Mutational analysis of a nanobody designed against a DUF2442 domain-containing protein

The starting design was a 113-residue nanobody (VHH) modelled against a DUF2442 domain-containing protein from Prolixibacteraceae. All structures and binding outcomes described here were computational predictions, and none was measured.

Target sequence: MDTVLSAKNRAKKRKDNSENKVEKKTIKVENARYVDGYKIEIEFNDHSFKTIDFGIFLTNRPHPQYNKYNDTELFKQFKIEDGNLVWGENWDLIFPVIQLYRGNINV

Starting nanobody: QVQLQESGGGLVQPGGSLRLSCAASGTGVNLLLLGWYRQAPGKERELVASINVKGKPYYAESVEGRFTISRDNVKNTLYLQMNSLKPEDTAMYYCRDWLTGSWGQGTQVTVSS

Residues were numbered sequentially along each chain, without an antibody numbering scheme. The nanobody sat mainly on two stretches of target loop, Arg61 to Tyr66 and Asn90 to Pro96. In CDR1, Asn30 and Leu32 lay against target Pro96, with Leu32 also reaching Ile94 and Phe95, while Leu33 met His63 and Tyr66. In CDR2, Ser50 and the Lys56 backbone hydrogen-bonded to target Gln65, Tyr58 covered Pro64 and Gln65, and residues 52 to 54 faced Asn90 and Trp91. In CDR3, Trp98 rested on target Arg61, His63 and Tyr66, and Leu99 on Phe57. Each mutant was built from, and compared with, the best design so far, termed the template.

(1) The CDR1 mutation p.Leu34Val ranked far worse than the starting design. Leu34 had made no persistent contact with the target, yet the mutant could not be placed with confidence. The contacts did not explain this, although a shorter, β-branched residue may have altered the support for neighbouring Leu33.

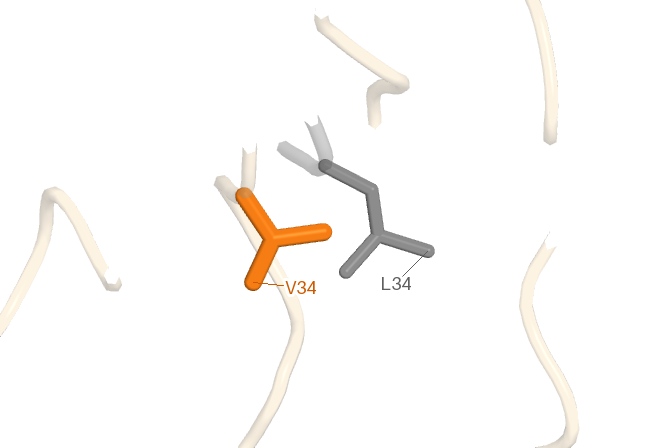
The p.Leu34Val site, with no target residue near enough to draw; close-ups show old side chains in gray, new ones in orange and target residues in blue. Each close-up shows one of several predicted models, with close polar atoms joined by dashes; the discussion ignores those that don't recur across predictions.

(2) Predicted binding was much weaker for p.Ser50Thr + p.Lys54His, both in CDR2. Ser50 had hydrogen-bonded to target Gln65, and Lys54 had lain along Asn90 and Trp91; the mutant had no reliable binding mode. Threonine keeps the hydroxyl but adds a methyl group, while histidine replaces a flexible, charged chain with a ring. Either could have been responsible.

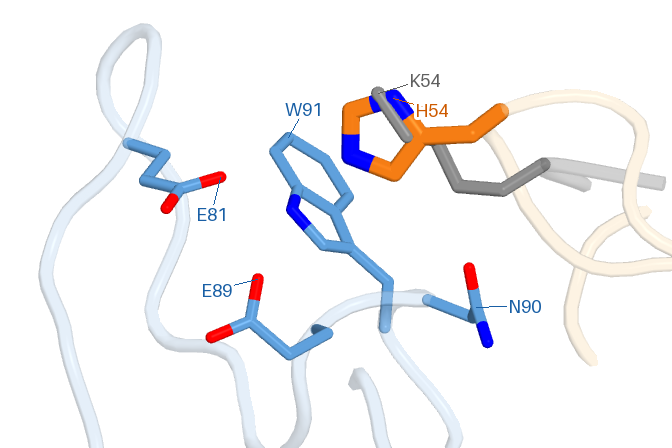
The p.Lys54His mutation with target Glu81, Glu89, Asn90 and Trp91.

(3) On its own, p.Ser50Asn was predicted to be severely damaging. The hydrogen bond from Ser50 to target Gln65 gave way to an uncertain complex. Since asparagine can also form hydrogen bonds, polarity alone appeared insufficient, and the length and geometry of serine probably mattered.

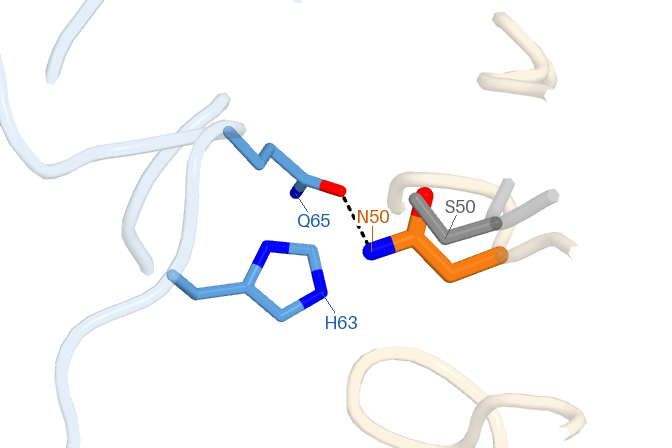
The p.Ser50Asn mutation with target His63 and Gln65.

(4) The CDR2 pair p.Ser50Gly + p.Tyr58Glu ranked far below the template, and no dependable pose emerged. Glycine removed the hydroxyl that had bonded to target Gln65, while glutamate put a charge where an aromatic ring had covered Pro64 and Gln65. Both changes plausibly undermined the hold on this loop, but their effects were not separated.

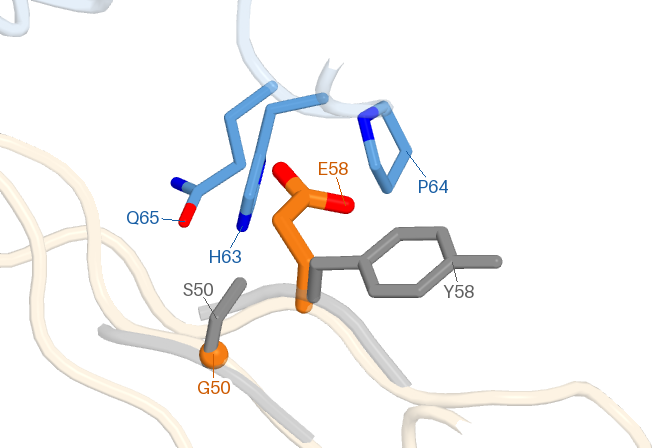
The p.Ser50Gly + p.Tyr58Glu mutant laid onto the template's pose, with target His63, Pro64 and Gln65.

(5) The combination p.Leu32Pro + p.Leu99Met was predicted to be tolerated, ranking about level with the template, which was retained. In CDR1, Pro32 kept the contacts with target Ile94 and Pro96 but lost Phe95. In CDR3, Met99 kept Phe57 and gained Phe95, so one nonpolar residue may have compensated for the other. Nanobody Lys56 also came near the like-charged target Lys68.

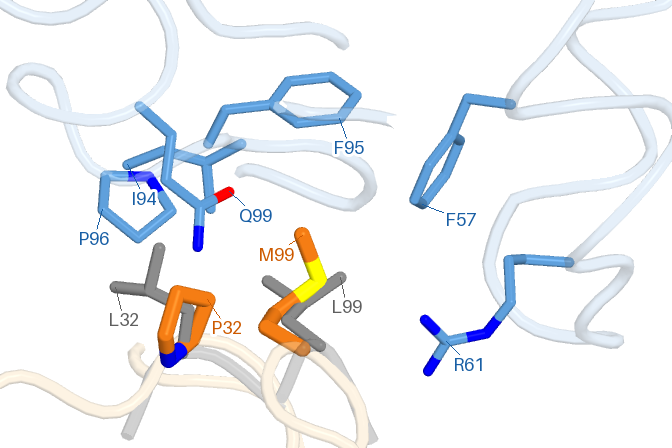
The p.Leu32Pro + p.Leu99Met mutations with target Phe57, Arg61, Ile94, Phe95, Pro96 and Gln99.

(6) The mutant p.Ile51Asn + p.Asn52Leu was expected to be a much weaker binder. In CDR2, Ile51 had only grazed target Gln65, whereas Asn52 had hydrogen-bonded to the backbone of Asn90 and Trp91. No convincing complex was obtained. Leucine may have been too bulky at 52, or a polar residue at 51 may have unsettled the nanobody's own packing.

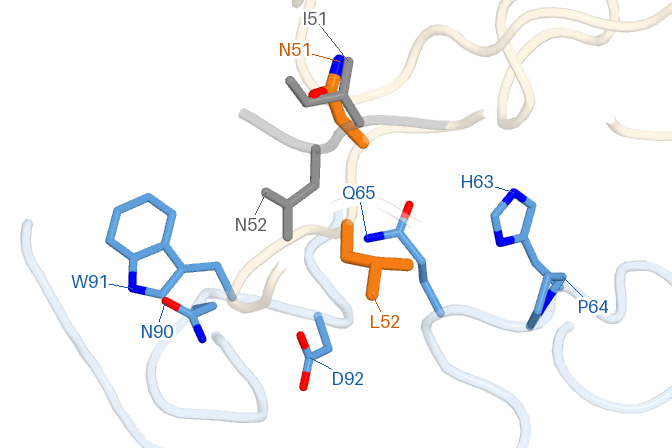
The p.Ile51Asn + p.Asn52Leu mutant laid onto the template's pose, with target His63, Pro64, Gln65, Asn90, Trp91 and Asp92.

(7) With p.Leu33Trp, predicted binding fell sharply. Leu33 of CDR1 had fitted against target His63 and Tyr66, but the tryptophan mutant found no well-defined position on the target. The indole was probably too large for a space that suited leucine.

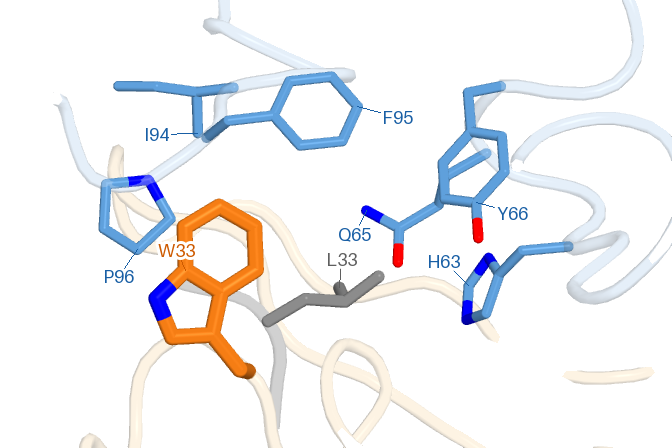
The p.Leu33Trp mutation with target His63, Gln65, Tyr66, Ile94, Phe95 and Pro96.

(8) A far worse ranking followed from p.Leu33Asn + p.Tyr58Ile, whose placement was also uncertain. Asparagine brought a polar amide to the site where Leu33 had met target His63 and Tyr66, and isoleucine removed the flat ring over Pro64 and Gln65. Loss of either surface might have accounted for the result.

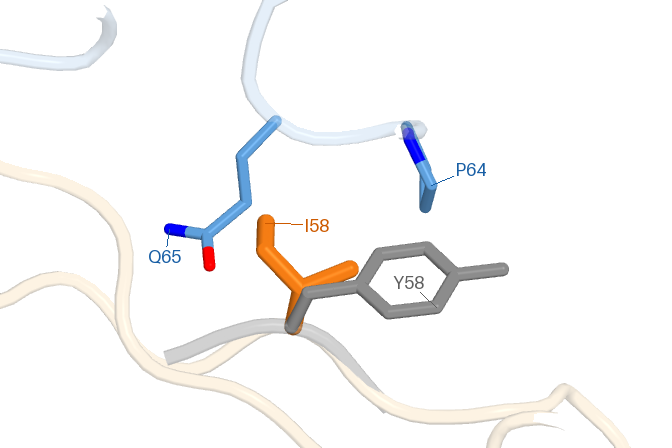
The p.Tyr58Ile mutation, with the mutant laid onto the template's pose, beside target Pro64 and Gln65.

(9) The CDR2 pair p.Lys56Gly + p.Tyr58Trp ranked far better and became the template. Gly56 gave up the lysine's contact with target Asn90 but kept the backbone hydrogen bond to Gln65, which needs no side chain. Trp58 covered Pro64 and Gln65 as tyrosine had. Nanobody Leu33 now reached Gln65, and Asn52 gained contact with Asn90 and a hydrogen bond to Asp92 while losing its bond to Trp91; Leu32 lost Phe95. The broader ring, the freer backbone or both may have improved the seating.

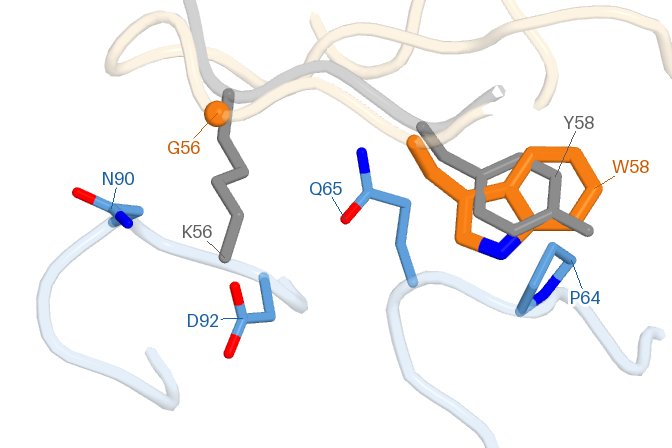
The p.Lys56Gly + p.Tyr58Trp mutations with target Pro64, Gln65, Asn90 and Asp92.

(10) Against this template, p.Leu33Tyr + p.Ile51Glu was predicted to be highly damaging. Leu33 had contacted target His63, Gln65 and Tyr66, and Ile51 had just brushed Gln65; the mutant could not be positioned reliably. Tyrosine may have crowded the site, as suspected for tryptophan, although a charge at the normally inward-facing position 51 was another possible cause.

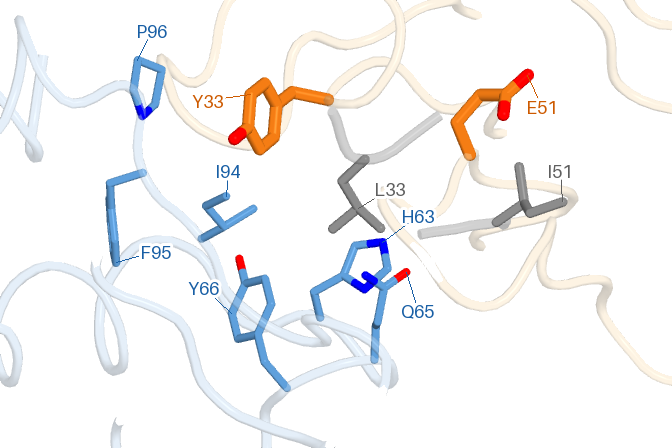
The p.Leu33Tyr + p.Ile51Glu mutations with target His63, Gln65, Tyr66, Ile94, Phe95 and Pro96.

(11) Much weaker binding was predicted for the CDR1 pair p.Leu32Phe + p.Leu33Val. Where Leu32 had met target Ile94 and Pro96, Phe32 met only Pro96. Val33 made merely glancing contact with His63, Gln65 and Asp92 and no longer reached Tyr66. This suggested that valine was too short to fill the site, though this mutant alone could not apportion the loss.

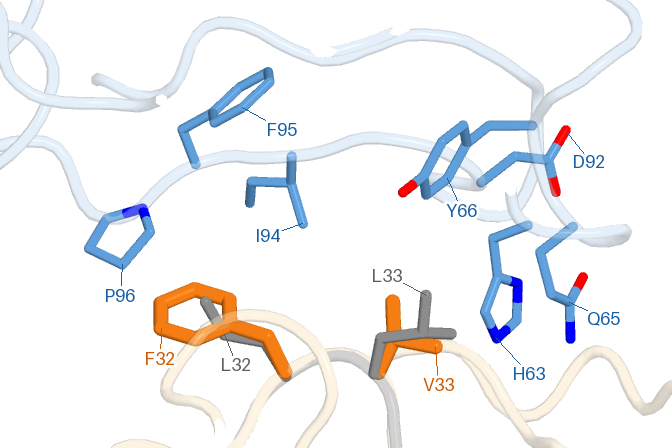
The p.Leu32Phe + p.Leu33Val mutations with target His63, Gln65, Tyr66, Asp92, Ile94, Phe95 and Pro96.

(12) The mutant p.Leu32Phe + p.Val53Tyr was expected to be a stronger binder and replaced the template. With Leu33 intact, Phe32 added target Phe95 to the Ile94 and Pro96 contacts of leucine. In CDR2, Tyr53 lay against target Trp91, as valine had, while framework Leu47 lost a contact with His63. Both rings plausibly offered more surface to nonpolar partners. The result also pointed to Val33 as the likelier liability in mutant 11.

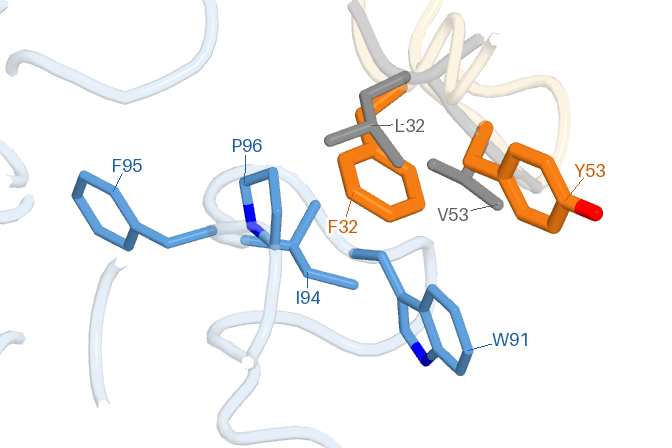
The p.Leu32Phe + p.Val53Tyr mutations with target Trp91, Ile94, Phe95 and Pro96.

(13) In CDR1, p.Phe32Lys + p.Leu33Ala ranked far worse and yielded no trustworthy complex. Lysine put a charge where Phe32 had faced the nonpolar target residues Ile94, Phe95 and Pro96. Alanine removed most of the side chain that had met His63, Gln65 and Tyr66. Either change could have cost essential hydrophobic contact.

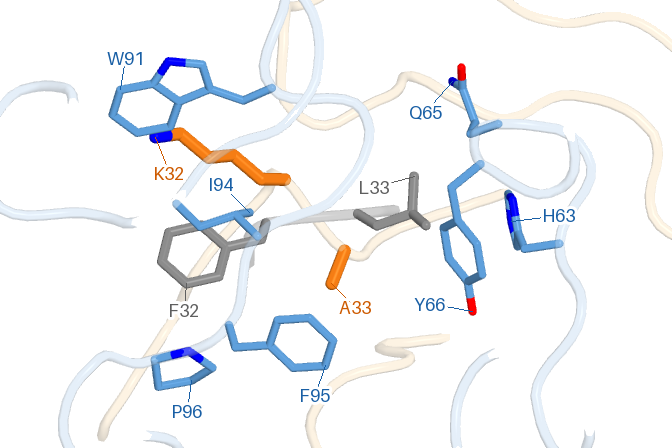
The p.Phe32Lys + p.Leu33Ala mutant laid onto the template's pose, with target His63, Gln65, Tyr66, Trp91, Ile94, Phe95 and Pro96.

(14) The reversion p.Phe32Leu was expected to be a weaker binder. Leucine reached the same target residues as phenylalanine, namely Ile94, Phe95 and Pro96, so the identity of the contacts did not explain the difference; the larger ring may have covered them more fully. This single mutation isolated a predicted benefit of Phe32, which was kept, but left that of Tyr53 unresolved.

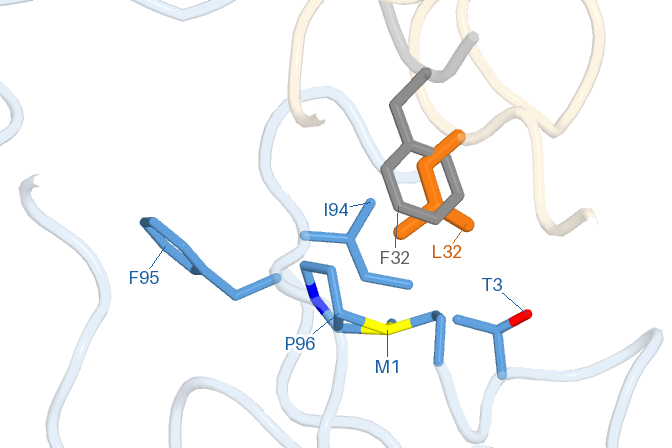
The p.Phe32Leu mutation with target Met1, Thr3, Ile94, Phe95 and Pro96.

(15) The CDR2 mutation p.Asn52Ala was predicted to be advantageous and was carried into the template. Asn52 had hydrogen-bonded to target Asp92 and the Asn90 backbone, and had touched Asn90 and Trp91. Ala52 simply nestled against Gln65 and Asn90. The hydrogen bonds were thus dispensable in the model, perhaps because a small side chain fitted better and avoided the cost of burying an amide.

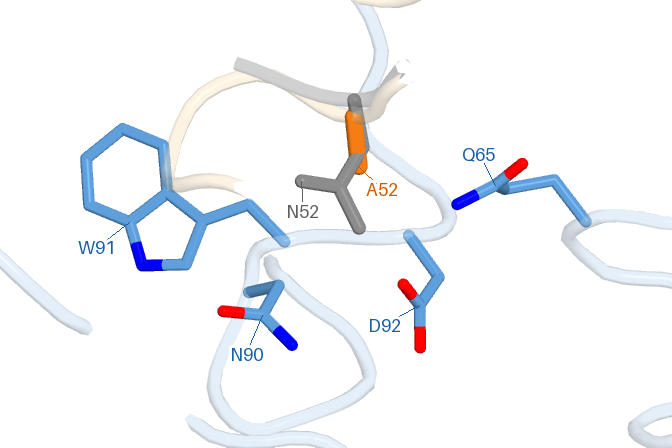
The p.Asn52Ala mutation with target Gln65, Asn90, Trp91 and Asp92.

(16) Predicted binding was far weaker with p.Ser50Gly alone. The hydrogen bond to target Gln65 disappeared, leaving Gly50 in only marginal contact. Together with the larger replacements tried earlier, this suggested that position 50 needed both the hydroxyl and the compact shape of serine.

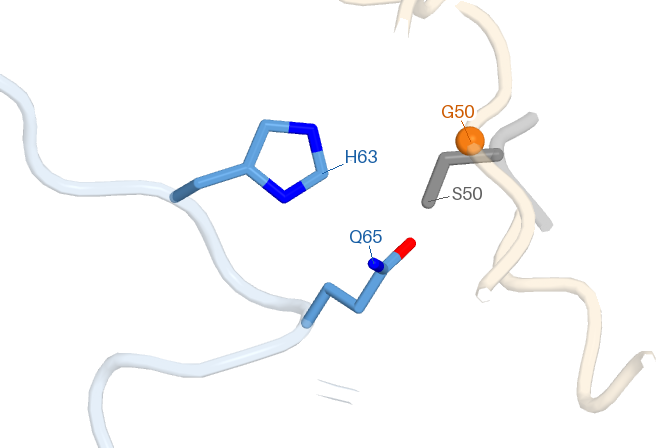
The p.Ser50Gly mutation with target His63 and Gln65.

(17) The CDR2 mutation p.Gly55Ala ranked much worse, and its binding mode was unresolved. Gly55 had only skimmed target Gln65 and Asn90, so lost contacts offered little explanation. The turn may have required a backbone conformation favourable only to glycine, or lacked room for a methyl group.

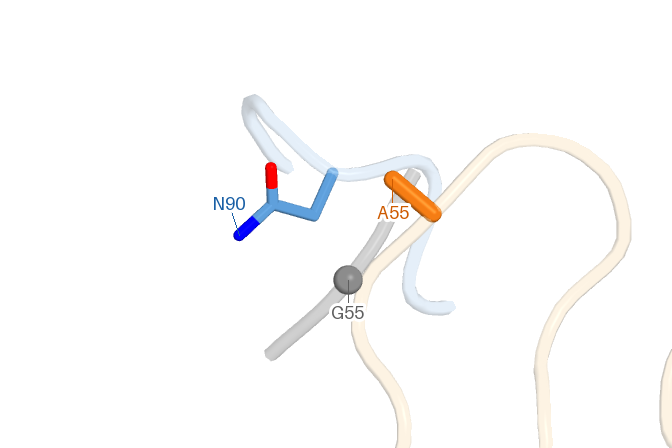
The p.Gly55Ala mutation with target Asn90.

The best design overall was mutant 15, which carried p.Leu32Phe + p.Asn52Ala + p.Val53Tyr + p.Lys56Gly + p.Tyr58Trp. It ranked far better than the starting design, and its interface was predicted with confidence.

Final nanobody: QVQLQESGGGLVQPGGSLRLSCAASGTGVNLFLLGWYRQAPGKERELVASIAYKGGPWYAESVEGRFTISRDNVKNTLYLQMNSLKPEDTAMYYCRDWLTGSWGQGTQVTVSS

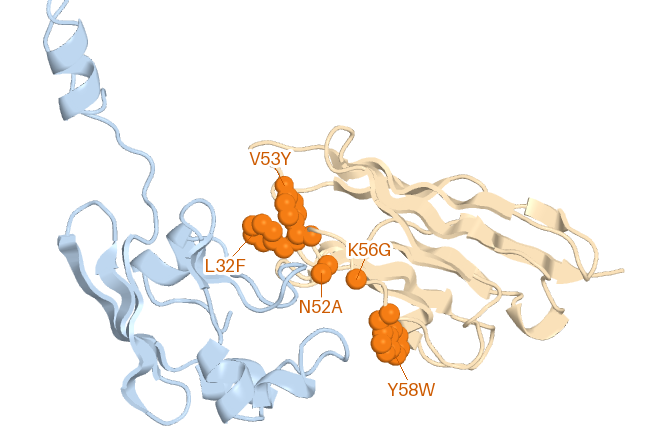
The final complex, with the target in pale blue, the nanobody in pale orange and side chains differing from the start as orange spheres.

Taken together, the predictions favoured a close fit around target Gln65, with hydrogen bonds from nanobody Ser50 and the backbone of residue 56, and contacts from Leu33 and a small Ala52. Leu33 also met target His63 and Tyr66, and every mutant replacing it ranked far worse, although only tryptophan was tried alone. Aromatic residues were favoured on the surrounding surface: Phe32 against target Ile94 and Pro96 and, with less certain individual contributions, Tyr53 against Trp91 and Trp58 against Pro64, the latter introduced with Gly56. In the final model, nanobody Lys54 formed a salt bridge with target Glu81 and a backbone hydrogen bond with Asn90, while Leu99 met Phe57 and Pro96. Nanobody Trp98, never varied, lay against His63 and hydrogen-bonded to Arg61 and Tyr66.

The predictions argued against replacing Ser50 or Leu33, shortening Leu34 to valine, or adding a side chain at Gly55. On the weaker evidence of paired mutations, they also disfavoured a charge at 32, polar residues at 51, bulk at 52 and non-aromatic residues at 58.